The target is a lysophospholipid acyltransferase family protein from Bacteroidia, possibly a single domain of it: MIKARHHWLYLGFFGLFIRLLMKMQFRRISIHGSVKATGKSLLVIGNHFSWWDGFFALVIRKKVFGRKLHVMILEEELSKRPFLARMGAFSIKKNSRSAVESLNYAAALLNDPGNMVLLFPQGKFQSHHQHPLTFEKGWLRIPQKAEGPFQVVFMAYLTDYFAHPKPELSVYIANFVPPENFENKDFEDAYNAFLHHCIQQQNLKA

The starting binder is a 113-residue nanobody, numbered sequentially rather than by an antibody scheme: EVQLVESGGGVVQPGGSLRLSCVASRIDISDKIMAWYRQTPGNQRDWLATIVGQTGKSYADSVKGRFTVSRDNAKNTVYLQMNSLRPEDTALYYCRDQNDNYWGQGTLVTVSS

Backbone model:
């Protein structure tokens, strides 16, 4: 697996670059909700529609999350773009023995309250409006293996034009406390209810 | 202090219906992820249904099609409509705020002849 190897020069340069790209791509970025302040590390569960979605979080990280970003992506994608490891990407190889190593690495990151781990449990790209999402079960090892306290945050990216030439990016944030002895269904079903709600909030904006 | 108070439990025959209510106090639940759980003796709590806003709903396979979760934000209340009840639905039913980890005390539902 490829591990995250944060580098402040890469973060500075590509952070600015991604911010400029987002300003060129989107008319507006709106944030709905906030992360509850608990002093714990963050496990952030997001929806996914492209390989670089995880790095929208880099642009909003300081204001919204306040943690060092770690993003789990497919090893074949990270191998093509190794500089992403310098910005906090780490790899997972699906349907491989090494996937367990990646999940354990992610769980160990949660032991440091200064860290956040962003992942997309659906494991594949889907339309922003596709619903409900199906979570792959393997990711559950991350919260099960984490030894330190962590906080779960739901995040949803939704885009709409609202009759403008450039789209708006809406980012929805909700805090979630998994029950004791949680299962995949506790997260999947709560996230899908959250996502459905966010989609309806977008419809009301129109 | 924050309280979630369940009510509407009781004894009902198989095939019957009940509506459970969960009234929150000292917390506004209108923007919360609210859920229903149940527990049988000697077992862990089982998730049944989740509601976010008015329309974001999910159900466990065991209750899908029989149970419906809803809310009335003006009354700060979440409901669980239970239809086609079976003896295996006999349990203590709990309401939960999933954002803040508040639990109610539970209301007992008994399904028997």
């Amino acid at each position: 697996m490829i591990k995250a190897r944060h580098h402040w020069l890469y973060l500075g340069f590509f952070g600015l670059f991604i911010r400029l790209l987002m300003k060129m791509q989107f008319r507006r970025i709106s944030i709905h909700g906030s992360v509850k302040a608990t002093g714990k590390s963050l496990l952030v569960i997001g929806n996914h529609f492209s390989w670089w979605d995880g790095f929208f979080a880099l642009v909003i990280r300081k204001k919204v999350f306040g943690r060092k970003l770690h993003v789990m992506i497919l090893e074949e994608e990270l191998s093509k773009r190794p500089f992403l490891a310098r910005m906090g990407a780490f790899s997972i190889k699906k349907n491989s023995r090494s996937a367990v190593e990646s999940l354990n690495y992610a769980a160990a990151l949660l032991n440091d309250p200064g860290n956040m781990v962003l992942l997309f449990p659906q494991g594949k790209f889907q339309s922003h409006h596709q619903h409900p999402l199906t979570f792959e079960k393997g990711w559950l090892r991350i919260p099960q293996k984490a030894e330190g306290p962590f906080q779960v945050v739901f995040m949803a990216y939704l885009t709409d034009y609202f009759a403008h030439p450039k789209p708006e990016l809406s980012v929805y944030i909700a805090n979630f406390v998994p029950p004791e002895n949680f299962e995949n269904k506790d997260f999947e079903d709560a996230y899908n209810a959250f996502l459905h709600h966010c989609i309806q909030q977008q419809n009301l904006k129109a | 202090e924050v309280q979630l108070v369940e009510s509407g439990g009781g004894v009902v025959q198989p095939g019957g219906s009940l509506r459970l209510s969960c009234v929150a106090s000292r917390i506004d639940i209108s923007d919360k992820i609210m859920a229903w759980y149940r527990q049988t003796p000697g077992n862990q709590r089982d998730w049944l249904a989740t509601i976010v806003g008015q329309t974001g709903k999910s159900y466990a396979d065991s209750v899908k099609g029989r149970f419906t979760v809803s809310r009335d934000n003006a009354k700060n209340t979440v409901y669980l409509q239970m239809n086609s009840l079976r003896p295996e639905d006999t349990a203590l039913y709990y309401c939960r705020d999933q954002n803040d980890n508040y639990w109610g005390q539970g209301t007992l539902v008994t399904v028997s002849s």

The site spans a target helix running through Asp189 and Gln200, strand residues Phe154 and Ala174 to Phe176, and loop residues including Lys36, Val177 and Pro179. The binder's CDR2 faces the helix, while its CDR3 follows target Asn175 to Val177. All structures and binding effects here are model predictions, so experiments might show something different.

When the first edit, I33V, is applied, binding to the target should weaken. Binder Ile33, in CDR1, rests against target Phe154, and the valine candidate cannot be placed reliably. Valine is one carbon shorter and may not reach that aromatic ring.

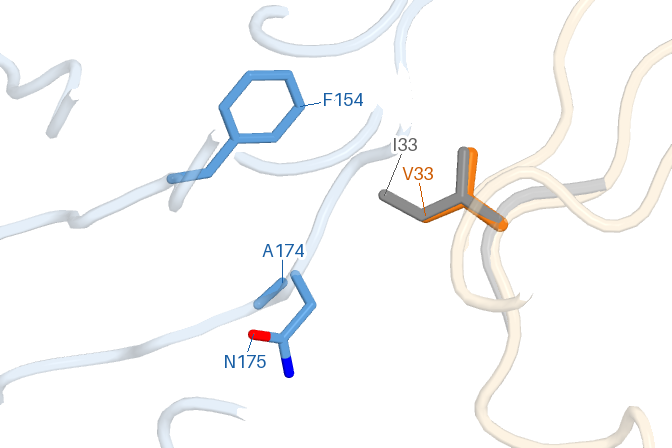
I33V is laid onto the earlier pose, with the old side chain gray, the new one orange and target Phe154, Ala174 and Asn175 blue. Each close-up shows one of several predicted models, with close polar atoms joined by dashes; some don't hold up in repeat predictions, and the text doesn't count them.

For the V52L candidate, the predicted strength of binding shrinks. Binder Val52, in CDR2, nestles among target Ala193, Phe194 and His197, whereas leucine leaves the docking uncertain. Both are hydrophobic, so the likely problem is leucine's length or branching.

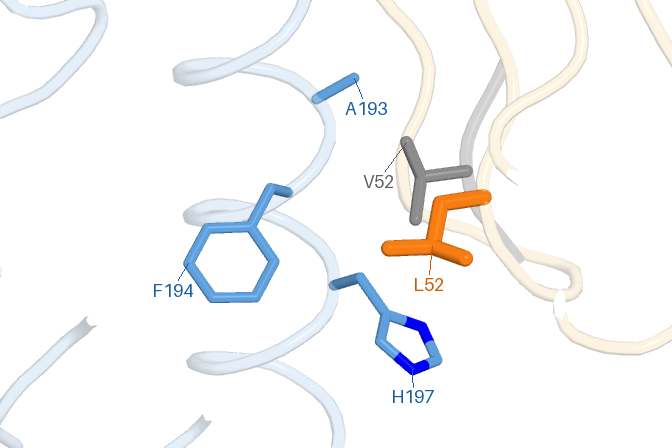
V52L is shown with target Ala193, Phe194 and His197.

Candidate G56L brings a predicted loss of affinity. Binder Gly56, in CDR2, just grazes target Ala193, His196 and His197. Leucine yields no dependable complex, which suggests that these light contacts leave little room for a side chain.

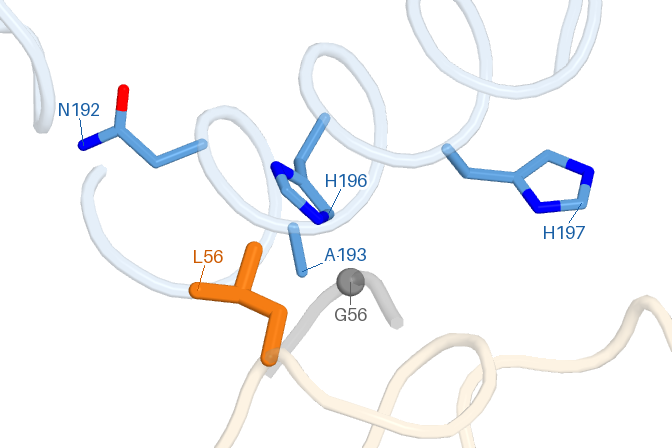
G56L is shown with target Asn192, Ala193, His196 and His197.

G53L pushes modelled binding downward. Binder Gly53, also in CDR2, brushes target His197, and the leucine candidate has no clear placement. The added bulk may crowd the helix or alter the loop's turn. The starting design remains the running best.

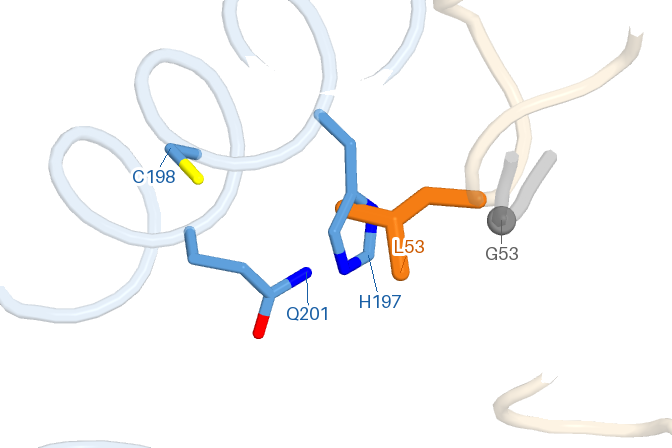
G53L is laid onto the earlier pose beside target His197, Cys198 and Gln201.

Consider T55A, in CDR2. Relative to the running best, predicted affinity is raised. Binder Thr55 hydrogen-bonds to target His196 through its own backbone, so alanine can keep that bond, and it adds contact with target Gln200. A lone methyl group plausibly fits this part of the helix more easily than threonine's branch. T55A is carried forward.

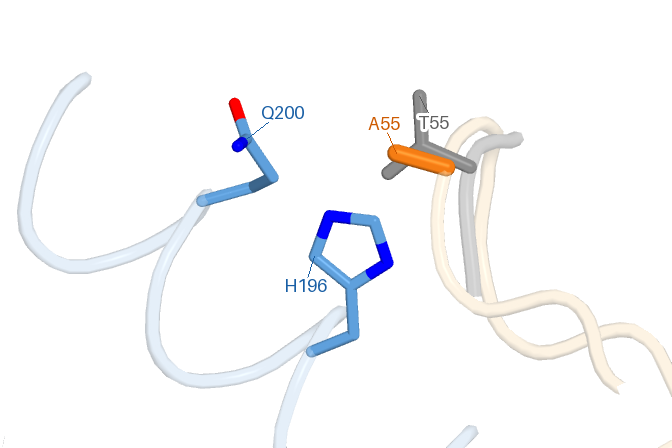
T55A is shown with target His196 and Gln200.

When G56I is applied to the new running best, binding should weaken sharply. Glycine's faint contacts with target Ala193, His196 and His197 give way to an unreliable pose. Isoleucine branches right beside the backbone, where space is probably scarce.

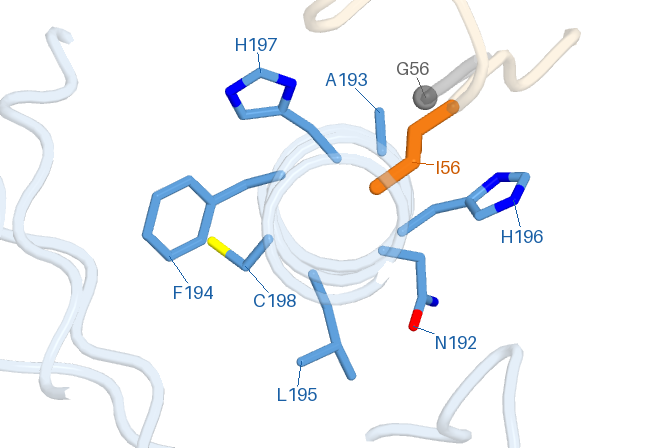
G56I is laid onto the earlier pose beside target Asn192 to Cys198.

For the Q98N candidate, computed binding strength shrinks greatly. Binder Gln98, in CDR3, lies against target Phe176 and shares a backbone-to-backbone hydrogen bond with target Val177. Asparagine gives no trustworthy arrangement. It keeps the amide but lacks one methylene, which may be needed to cover the ring and steady the backbone pairing.

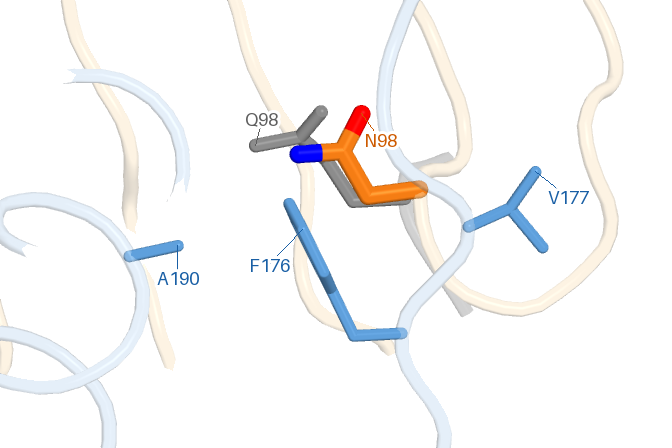
Q98N is shown with target Phe176, Val177 and Ala190.

Candidate G56L, now built on the Ala55 design, brings a large predicted loss of affinity. Binder Gly56 still skims target Ala193, His196 and His197, and leucine again leaves the complex unresolved. Trimming the neighbouring residue does not appear to make room.

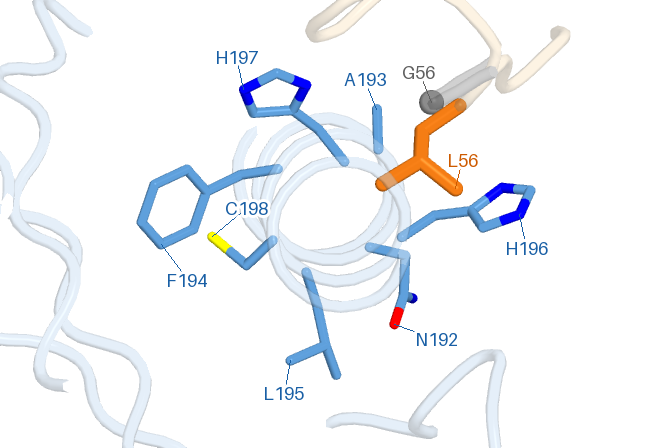
G56L is laid onto the earlier pose beside target Asn192 to Cys198.

N99L pushes expected binding steeply downward. Binder Asn99, in CDR3, hydrogen-bonds to the backbone of target Asn175, while the leucine candidate lacks a convincing pose. A hydrocarbon side chain cannot make that bond and is probably a poor partner for the strand's polar backbone.

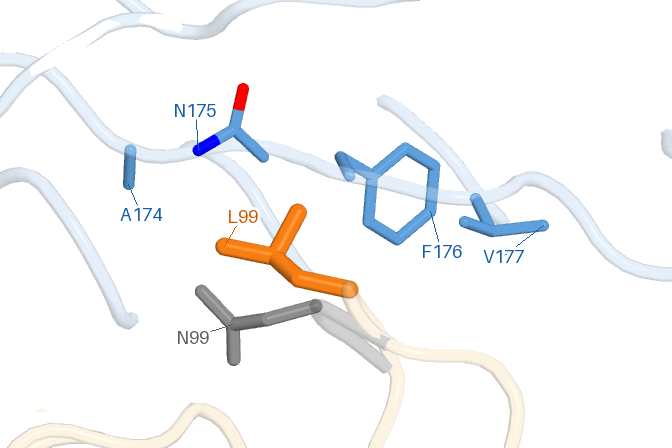
N99L is laid onto the earlier pose beside target Ala174 to Val177.

Consider G53L again, this time with Ala55 present. Relative to the running best, predicted affinity is greatly lowered. Glycine's glancing contact with target His197 is replaced by an uncertain placement. A loss in both backgrounds supports the idea that this turn needs glycine's size or flexibility.

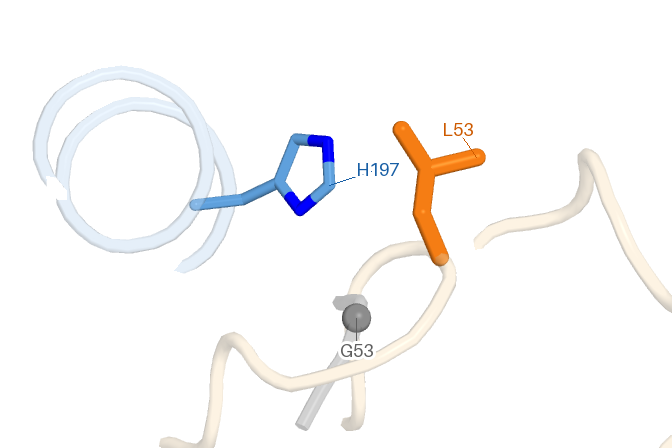
G53L is shown with target His197.

When Y59D is applied, binding should persist roughly unchanged. Neither tyrosine nor aspartate at this CDR2 position makes lasting contact with the target, which may explain why exchanging an aromatic ring for a charge matters so little. The running best keeps Tyr59.

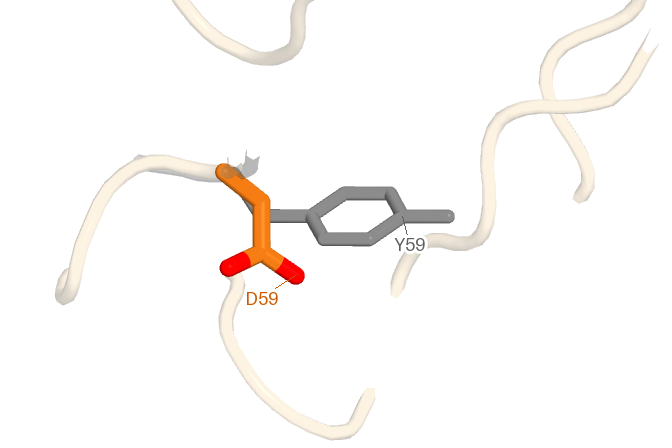
Y59D is shown with no target residue close enough to be drawn.

For the N99T candidate, the predicted strength of binding grows greatly. Asparagine's hydrogen bond to the backbone of target Asn175 gives way to only light contacts with target Lys36, Asn175 and Val177. These contacts do not explain the gain. One possibility is that threonine, which unlike leucine is small and polar, suits the strand while its branching favors an extended CDR3 backbone. N99T joins T55A in the running best.

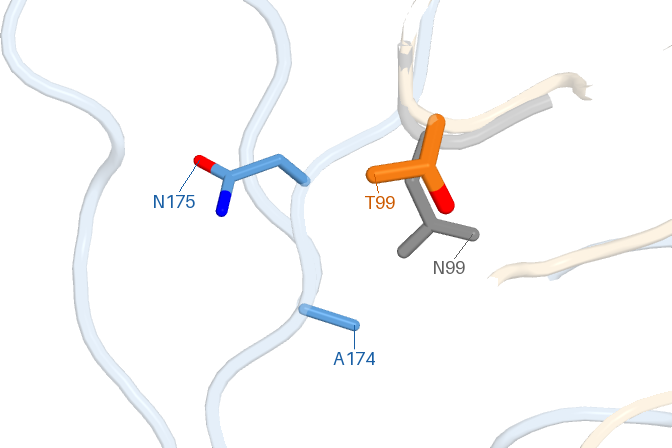
N99T is shown with target Ala174 and Asn175.

Candidate T50M comes out about level in predicted affinity. Binder Thr50, in CDR2, touches target Ala193, whereas the longer methionine reaches target Phe176 and Ala190. A hydrogen bond to the backbone of target Val177 is gained by binder Gln98 and lost by binder Arg96, and binder Ile33 parts from target Phe154. These changes may cancel, and the edit is not kept.

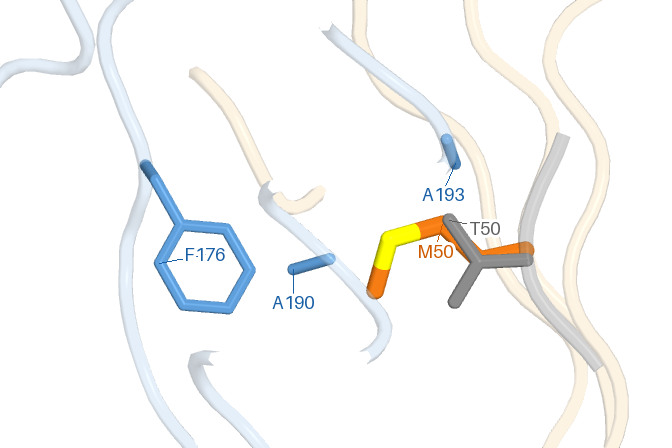
T50M is shown with target Phe176, Ala190 and Ala193.

G56S pushes modelled binding far downward. Where glycine sits lightly on target Ala193, His196 and His197, even serine gives no reliable complex. Taken with leucine and isoleucine, this suggests either a very tight gap or a backbone shape that only glycine adopts easily.

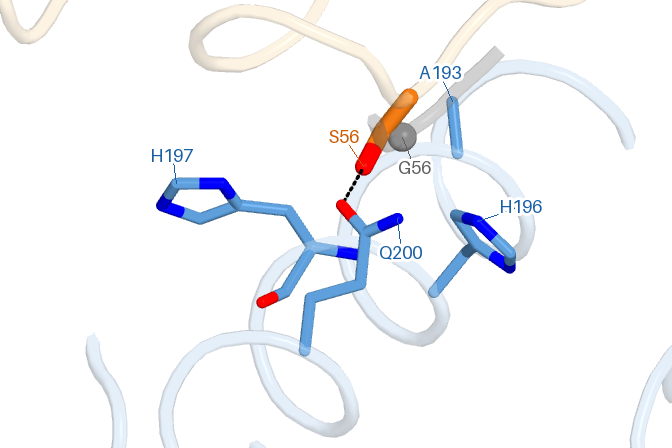
G56S is shown with target Ala193, His196, His197 and Gln200.

Consider S58T, in CDR2. Relative to the running best, computed affinity is raised. Binder Ser58 leans on target Asp189 and hydrogen-bonds to its backbone. Threonine keeps both interactions and extends to target Asn192 and Ala193, probably because it retains the hydroxyl while adding a methyl group along the helix. Elsewhere, binder Arg96 gains contact with target Pro179, and binder Gln44 loses its hydrogen bond to target Asn181. S58T is carried forward.

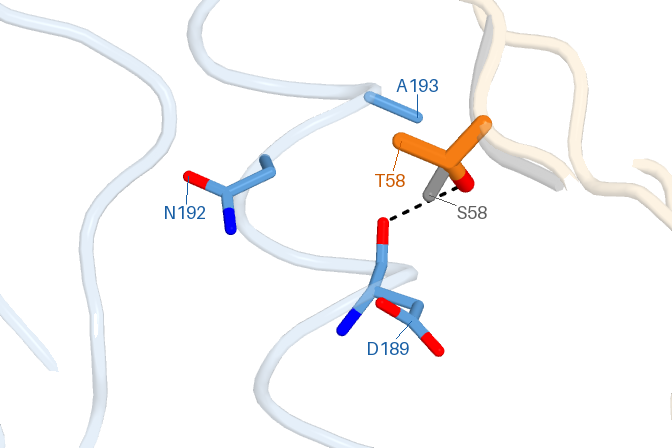
S58T is shown with target Asp189, Asn192 and Ala193.

When T50M is applied with Thr58 in place, binding should stay about the same. Methionine trades threonine's contact with target Ala193 for target Phe176, Pro179 and Phe182. Binder Tyr37 meets target Pro179, binder Arg96 forms a salt bridge with target Glu180, and binder Gln98 adds a hydrogen bond to the backbone of target Val177. However, binder Trp47 leaves target Asp189, and binder Thr58 loses both its hydrogen bond to that residue and its contact with target Asn192. Gains on the target loop seem to be offset on the helix, and Thr50 stays.

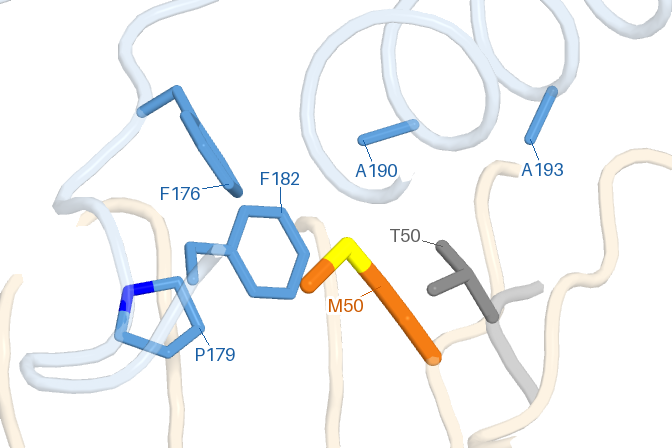
T50M is shown with target Phe176, Pro179, Phe182, Ala190 and Ala193.

For the V52N candidate, expected binding strength shrinks severely. Valine's fit against target Ala193, Phe194 and His197 gives way to a doubtful pose. Burying an amide in this largely nonpolar patch is probably costly. Together with V52L, the result suggests that both shape and hydrophobicity matter here.

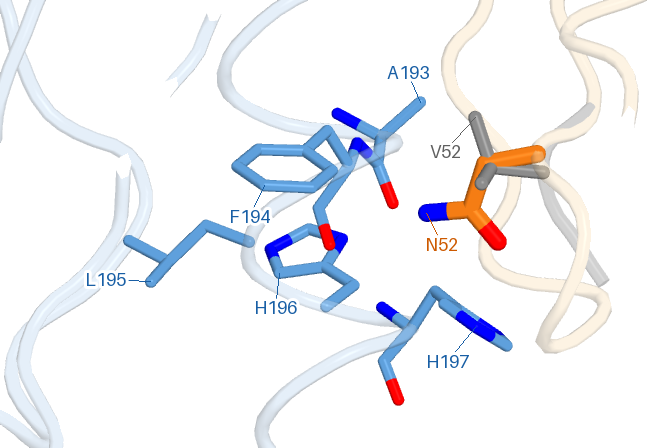
V52N is laid onto the earlier pose beside target Ala193 to His197.

The best design overall carries T55A, S58T and N99T: EVQLVESGGGVVQPGGSLRLSCVASRIDISDKIMAWYRQTPGNQRDWLATIVGQAGKTYADSVKGRFTVSRDNAKNTVYLQMNSLRPEDTALYYCRDQTDNYWGQGTLVTVSS

Its predicted binding is far better than that of the starting design, and its interface is modelled with confidence. In this complex, binder Thr99 lies against target Asn175 and hydrogen-bonds to its backbone, consistent with a preference for a polar residue there. Binder Ala55 still touches target Gln200, although its backbone bond to target His196 is no longer evident.

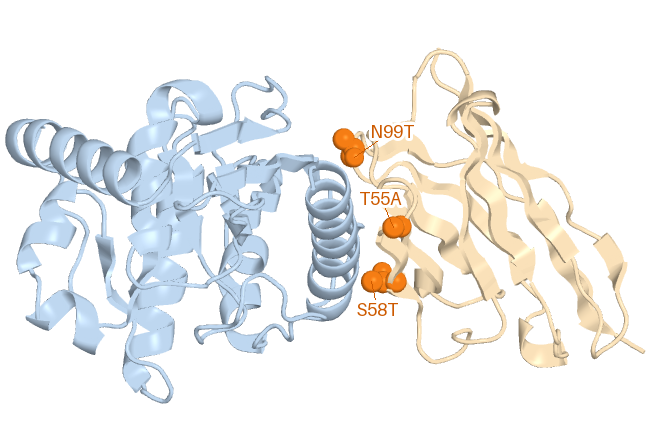
The whole final complex shows the target in pale blue, the binder in pale orange and the side chains that differ from the start as orange spheres.

Against the target helix, the predictions favor a compact CDR2. That means valine at binder position 52 for the patch around target Phe194, alanine at 55 beside target Gln200, and threonine at 58 to combine a hydrogen bond to target Asp189 with packing along the helix. Glycine is favored at binder positions 53 and 56, where sparse contacts should not be read as space to fill.

Along the target's strands and loops, the predictions favor keeping the reach of binder Ile33 and Gln98 toward target Phe154 and Phe176, with a small polar threonine at binder position 99. Binder Trp47, Arg96 and Asn101 also contribute contacts, as does the salt bridge from binder Asp100 to target Lys36, though none is tested by an edit. Methionine at binder position 50 and aspartate at 59 offer no predicted advantage. The predictions argue against shortening binder residues 33 or 98, placing leucine at 53 or 99, making 52 longer or polar, and adding even a small side chain at 56.